User: The target is an HMA domain-containing protein from Actinomycetes.

Target sequence: MSETTTYTVTGMTCEHCAASVTEEISELAGVEGVDVVVETGAVTVTSAAPLDESAVRAAVEEAGYALA

Starting antibody Fv, numbered sequentially along each chain: VH: QVQLVQSGAEVKKPGASVKVSCKASGYTFTDYDINWVRQATGQGLEWMGWIYKSGRFTGYAQKFQGRVTMTRNTSISTAYMELSSLRSEDTAVYYCARIYYEYRFDYFDYWGQGTTVTVSS VL: QSVLTQPPSVSAAPGQKVTISCSGSSSLIGRLTVSWYQQLPGTAPKLLIYDDNKRPSGIPDRFSGSKSGTSATLGITGLQTGDEADYYCGTSNSDPDNAYVFGGGTKLTVL

Modelled complex:
Amino acid sequence: MSETTTYTVTGMTCEHCAASVTEEISELAGVEGVDVVVETGAVTVTSAAPLDESAVRAAVEEAGYALA
Amino acid sequence: QVQLVQSGAEVKKPGASVKVSCKASGYTFTDYDINWVRQATGQGLEWMGWIYKSGRFTGYAQKFQGRVTMTRNTSISTAYMELSSLRSEDTAVYYCARIYYEYRFDYFDYWGQGTTVTVSS
Amino acid sequence: QSVLTQPPSVSAAPGQKVTISCSGSSSLIGRLTVSWYQQLPGTAPKLLIYDDNKRPSGIPDRFSGSKSGTSATLGITGLQTGDEADYYCGTSNSDPDNAYVFGGGTKLTVL
């Protein structure tokens, strides 16, 4: 059964930012989908199993943003 | 020095398609997105869309949905914008531009020289 | 019709100062940073100001930017005839179908 977790990402301003965050999170093992709402910073990740928050944080930071 | 060099002027008939190229040099092409902006004679700048640095994602302005395709070929550091079903109101100068973005800000730091596309019967 | 509103034209004599305004919503200018672009006649736009008030290398300090509330301002002092150009403000936007927004442009005439 898939897991769904919503994170708040700060510093995103437009769809370029959303694409970068999506790409980095999608590279984590088990990620099935990423939905980003730029206006609110909401990032919803669907995965096969619960994700390690530190891995999500590292992916977001690699994209140039910050996990709240 | 960062440079974006675009293909030459095009003259097209209504209903045809045009594909404008934008060759980048002086930076790591795969580190930056490319945006396309056009400007009709005597008019302002109109954002058309963008393509993500890897080519995985694109975004198009609503008025061009279904008529525009943006692609890139990383092996030759070149981005492309193709606009189909051309109309006379598509007559404009088309620019590619590199966008720089980071935490909380973004801007177009380098622009191509522009490609004039004229659509006439 | 632009979501960012600029005066269509401004003018001043050589050596004088001019300001160009750019008005938007709190969700654009109030939340996001503003950039300014200069377009000299017959040329591509060039970045003039970014992050509301910063100048890229090579832009003289007689060009300045500021922002207050939902309004941004480009200031140009010591006007030269070579400053005659169109000036555009711009900002990113959270709408995927309109990810970057330009103002309508302001034509500066140096008389």

Model: Every structure and every change in binding here is a prediction, not a measurement.

User: I'm worried VH R56Y, F57S and Y101R together might wreck binding. Should I be?

Model: Yes, binding is predicted to worsen sharply. In the starting design, VH F57 lies against target A19 and T22, VH Y101 against target H16 and C17, and VH R56 only grazes the target. The variant has no reliable pose. Stripping two aromatic rings from the target's helix is a plausible cause, but no single mutation can be blamed.

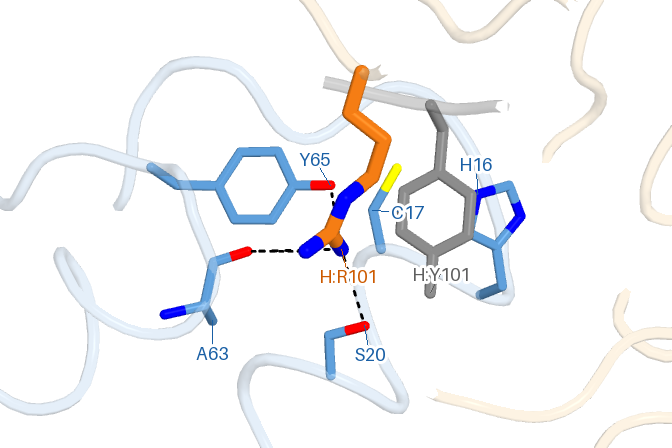
VH Y101R near target H16, C17, S20 and Y65, with the old side chain gray, the new one orange and target residues blue. In every panel, a dashed line is a polar contact in that particular model; only those that persist from model to model count as bonds in the text.

User: So if I introduce VL L32T, does predicted binding go down?

Model: No, it goes up, and this becomes the running best. Both side chains rest against target T13, but with threonine in place, VL R31 and VL S92 gain hydrogen bonds to that residue's backbone. The shorter side chain may let the neighbouring loops settle closer.

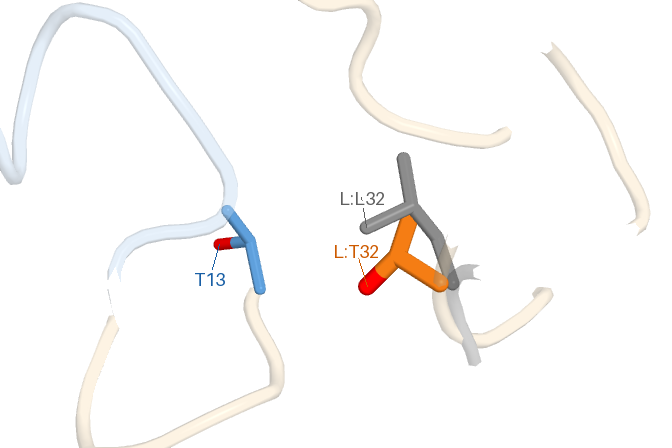
VL L32T beside target T13.

User: Can a variant with VH Y101L, VH D106A and VL S94K out-bind the running best?

Model: No, it is predicted to fall far short. It gives up the VH Y101 ring against target H16 and C17, the VH D106 hydrogen bond to target T13, and the small VL S94 beside target V38 and E39. It cannot be placed with confidence, so the costliest change is unclear.

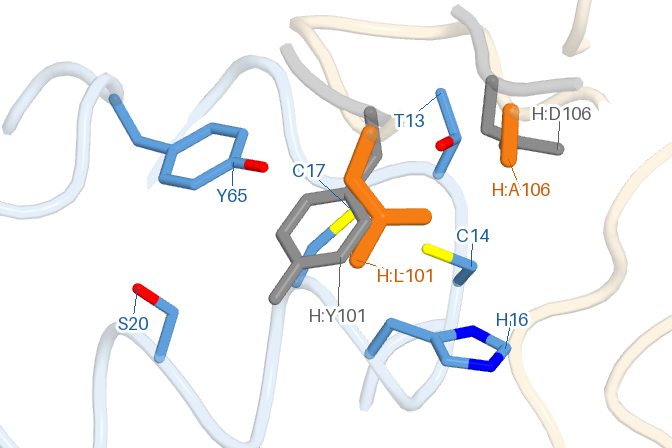
VH Y101L and D106A, laid onto the earlier design's pose, near target T13, C14, H16 and C17.

User: Should I worry about VL P96R?

Model: Yes, predicted binding is much weaker. Arginine still contacts target E15, as proline does, so the contacts don't explain the loss. Proline may hold CDR-L3 in a useful shape, something a flexible side chain cannot do even when its charge complements the target's.

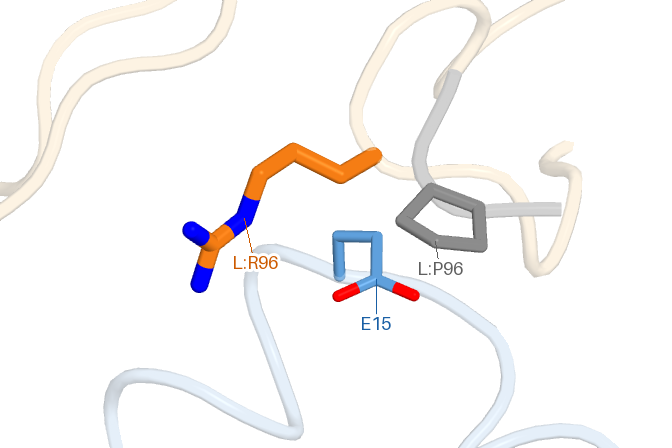
VL P96R beside target E15.

User: If I combine VH W50L, VH F105L and VL T32S, does binding go down?

Model: Yes, it is predicted to drop steeply, with no dependable pose. In the running best, VH W50 spans target E15, H16 and A19, while VL T32 contacts target T13 and VH F105 just brushes it. Leucine probably cannot cover the helix as tryptophan's broad ring does, though this step doesn't isolate that mutation.

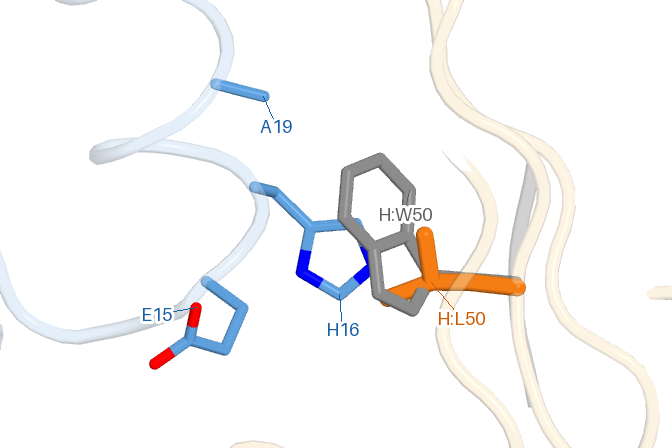
VH W50L, laid onto the earlier design's pose, near target E15, H16 and A19.

User: Can the VH S54Y variant beat the running best?

Model: No, its predicted binding falls short. Serine hardly reaches target E23, whereas tyrosine leans against it, and VH D106 gains contact with target C14. These added contacts don't account for the decline, though a bulky ring might keep water from the charged glutamate.

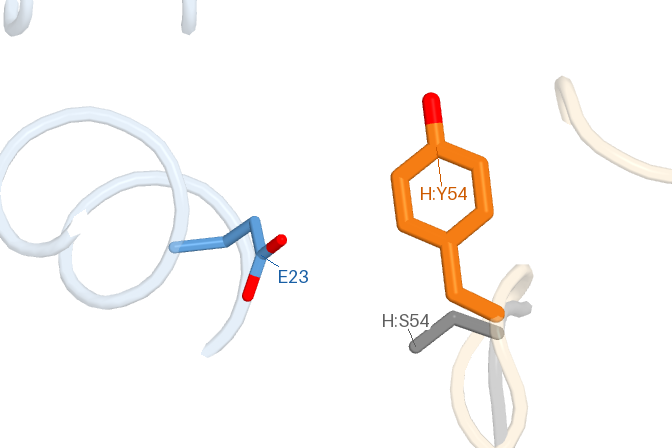
VH S54Y beside target E23.

User: I'm worried VH D106S might hurt. Should I be?

Model: Yes, binding is expected to weaken. Aspartate hydrogen-bonds to target T13, while serine makes no lasting contact, probably because it is too short. Contacts also shift around target H16: VH D33 and Y52 gain interactions with it, and VH N35 and I99 lose theirs.

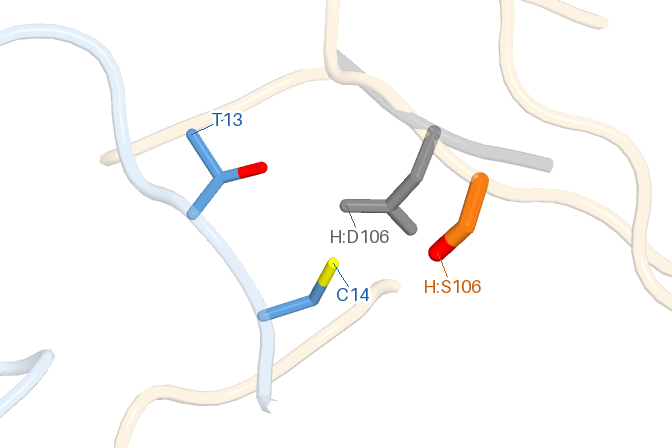
VH D106S near target T13 and C14.

User: So if I introduce VL T32N, does predicted binding go down?

Model: Yes, it drops. Asparagine still touches target T13, but the hydrogen bonds to that residue from VH D106 and VL S92 disappear. A new one from VL R31 to the backbone of target V38 apparently doesn't compensate. Asparagine and leucine both branch farther out than threonine, which may make them a poorer fit.

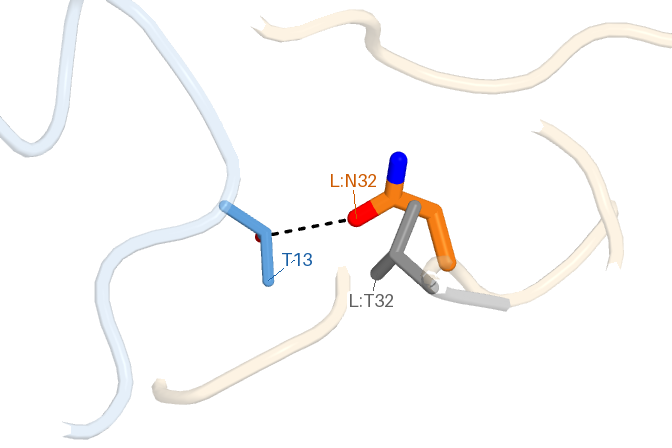
VL T32N beside target T13.

User: Can VH D33L out-bind the running best?

Model: No, it is predicted to fall well short. Aspartate sits against target H16, and hydrogen-bonds to it in the starting design. The leucine variant has no trustworthy pose. A greasy side chain presumably makes a poor partner for the polar edge of the histidine ring.

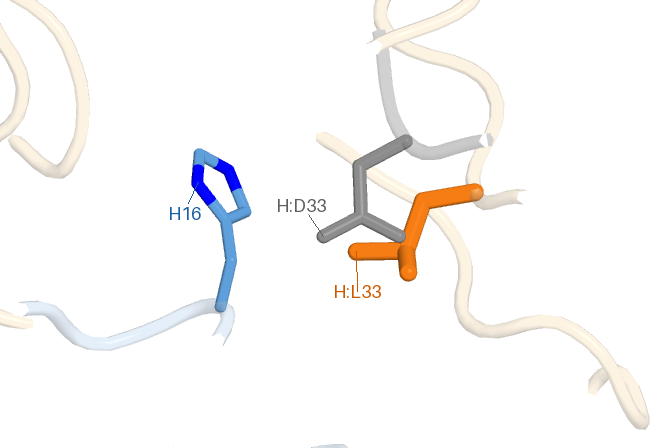
VH D33L beside target H16.

User: Is VH F57I cause for concern?

Model: Yes, modelled binding is far worse. Phenylalanine covers target A19 and T22, while isoleucine meets target A19 and E23. The pose shifts too: VH Y52 leaves target A19 and picks up target E24, VH W50 loses target E15, and VH N35 loses its hydrogen bond to target H16. The flat ring may keep CDR-H2 aligned along the helix.

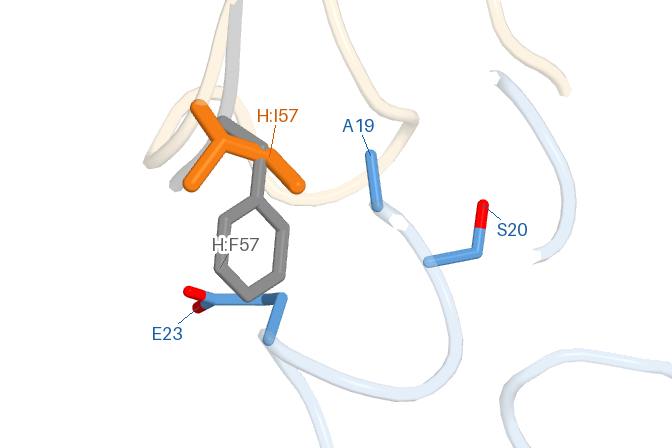
VH F57I, with the old binder laid onto the new pose, near target A19, S20 and E23.

User: If I introduce VH K53R, R56K and F105I, does predicted binding go down?

Model: No, it goes up, and all three join VL L32T in the running best. VH K53 only skims target E23, but arginine forms a salt bridge with it. VH K56 has no steady contact where arginine had faint ones, and VH I105 stays marginal at target T13. Elsewhere, packing is gained at target G11, T13 and H16, though VL S92 loses its hydrogen bond. Arginine's longer reach to the glutamate is a reasonable explanation, but the mutations aren't tested separately.

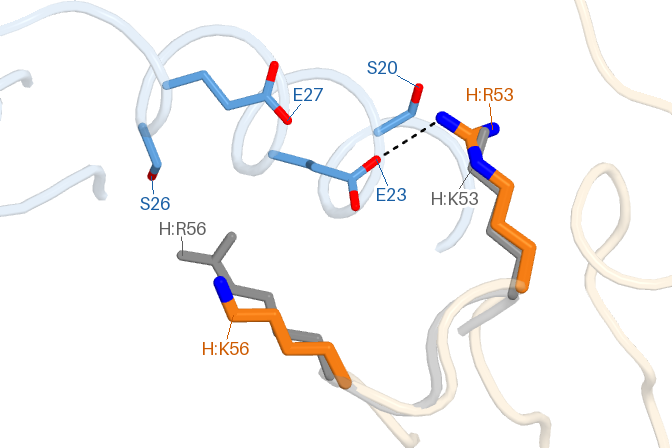
VH K53R and R56K near target S20, E23, S26 and E27.

User: Can a variant with VH E102L, Y103G and D106N out-bind that?

Model: No, it is predicted to trail badly. VH Y103 hydrogen-bonds to target T10 and lies across target T10, G11 and Y65, whereas glycine offers only a backbone hydrogen bond to target T13. VH N106 lacks aspartate's hydrogen bond to that threonine, and VH L102 loses what little contact glutamate had. The missing ring and hydrogen bonds may all contribute.

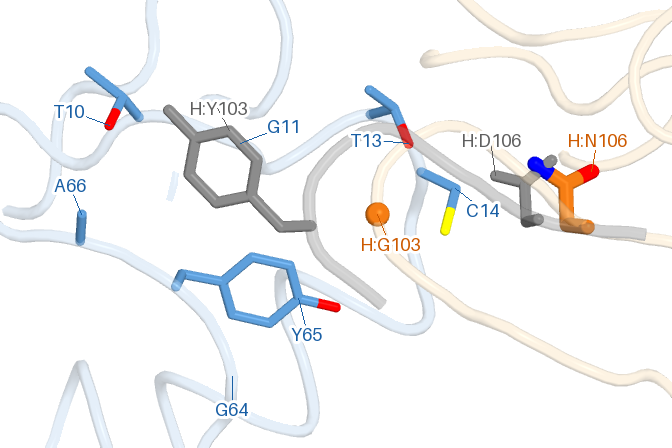
VH Y103G and D106N near target T10, G11, T13 and Y65.

User: I'm worried VH D33E might wreck binding. Should I be?

Model: Yes, the predicted loss is large, and no convincing pose emerges. Glutamate keeps the charge that aspartate places against target H16 but is one carbon longer. Taken with the leucine result, this suggests that the position needs both polarity and a short reach.

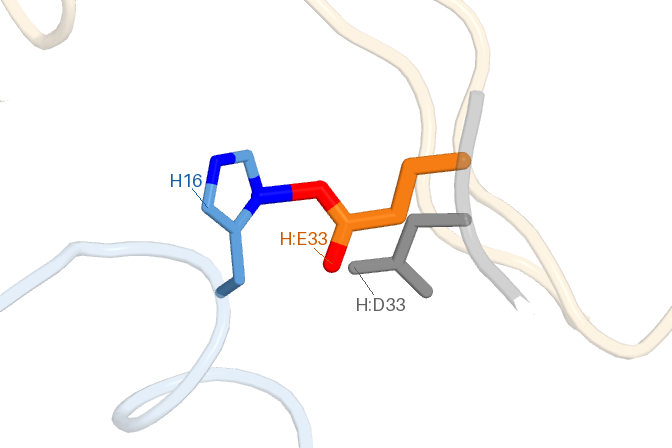
VH D33E beside target H16.

User: So with VH I99F, does predicted binding go down?

Model: No, it rises, and the mutation is carried into the running best. Isoleucine contacts target H16, while phenylalanine reaches both H16 and C14. VL S92 regains its hydrogen bond to the backbone of target T13, although VL R31 no longer packs against that residue. The larger ring seems to fill spare room at the start of the helix.

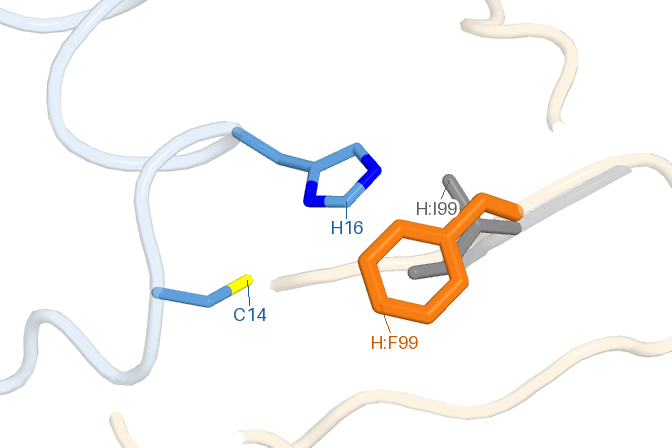
VH I99F near target C14 and H16.

User: Can the VH Y101F variant out-bind the running best?

Model: No, it comes up short in the prediction. Phenylalanine keeps tyrosine's contacts with target H16 and C17 and adds target C14 and S20, while VH N35 loses its packing against target H16. The contacts give no clear reason, but tyrosine's hydroxyl may help orient the ring.

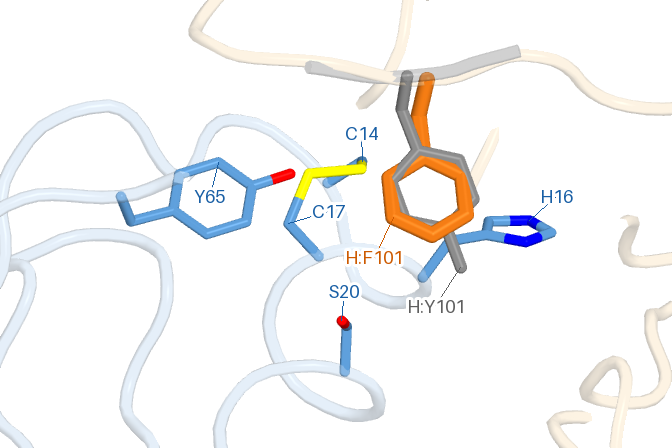
VH Y101F near target C14, H16, C17, S20 and Y65.

User: Should I be worried about VL S92F?

Model: Yes, binding is expected to suffer greatly. Serine nestles against target T13 and C14 and hydrogen-bonds to the T13 backbone. Phenylalanine has no hydroxyl and is probably too large for the space, though the variant yields no reliable pose to confirm it.

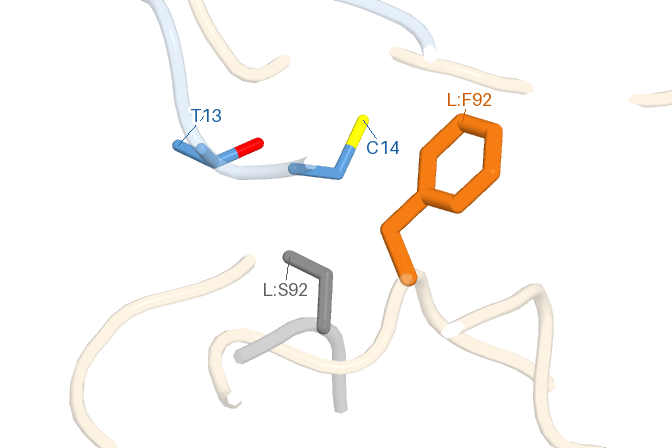
VL S92F near target T13 and C14.

User: If I introduce VH W50Y, does predicted binding go down?

Model: Yes, it drops. Tyrosine retains tryptophan's contacts with target E15 and H16 but no longer reaches target A19. A single ring appears too small to span this turn of the helix, which also fits the earlier step containing VH W50L.

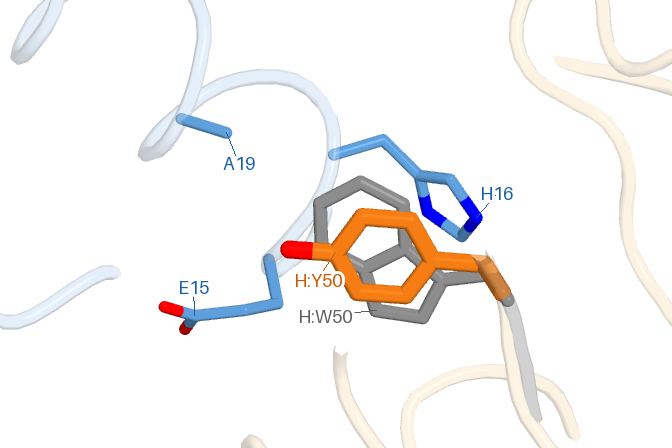
VH W50Y near target E15, H16 and A19.

User: Which design is best overall?

Model: The one carrying VL L32T with VH K53R, R56K, I99F and F105I. It is predicted to bind far better than the start, and its interface is modelled with confidence.

Its sequence: VH: QVQLVQSGAEVKKPGASVKVSCKASGYTFTDYDINWVRQATGQGLEWMGWIYRSGKFTGYAQKFQGRVTMTRNTSISTAYMELSSLRSEDTAVYYCARFYYEYRIDYFDYWGQGTTVTVSS VL: QSVLTQPPSVSAAPGQKVTISCSGSSSLIGRTTVSWYQQLPGTAPKLLIYDDNKRPSGIPDRFSGSKSGTSATLGITGLQTGDEADYYCGTSNSDPDNAYVFGGGTKLTVL

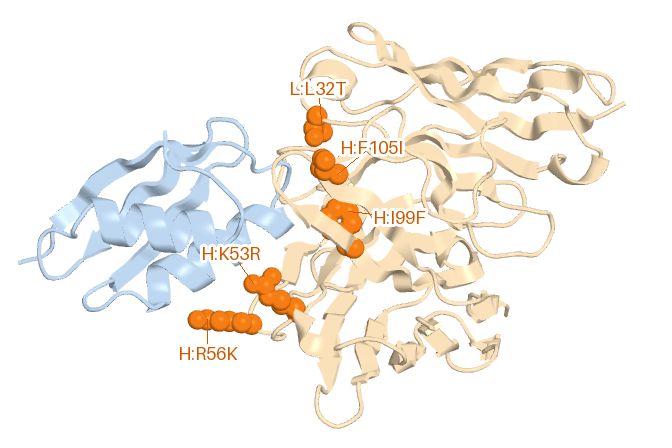
The whole final complex, with the target pale blue, the binder pale orange and side chains that differ from the start as orange spheres.

User: What does this target want from a binder?

Model: The predictions favor aromatic cover along its helix: VH W50 over target E15, H16 and A19, VH F57 over target A19 and T22, VH F99 at target C14 and H16, and VH Y101 at target H16 and C17. They also favor short polar partners for target H16, namely VH D33 and N35. Farther along, VH Y52 hydrogen-bonds to target E23, and VH R53 pairs with its charge while hydrogen-bonding to target S20.

Around target T13, they favor compact polar residues: VL T32, with VL S92 and VH D106 supplying hydrogen bonds alongside the longer VL R31. The VH Y103 ring covers target T10, G11 and Y65, the VH R104 backbone pairs with that of target G11, and VL P96 is preferred to arginine beside target E15.

The predictions argue against shrinking the aromatics on the helix, removing the VH Y101 hydroxyl, shortening VH D106, making VH D33 longer or nonpolar, and putting bulky rings at VL S92 or VH S54. Extra contacts alone are not enough, and the favored side chains are those that fit the available space while preserving the polar interactions around target T13 and H16.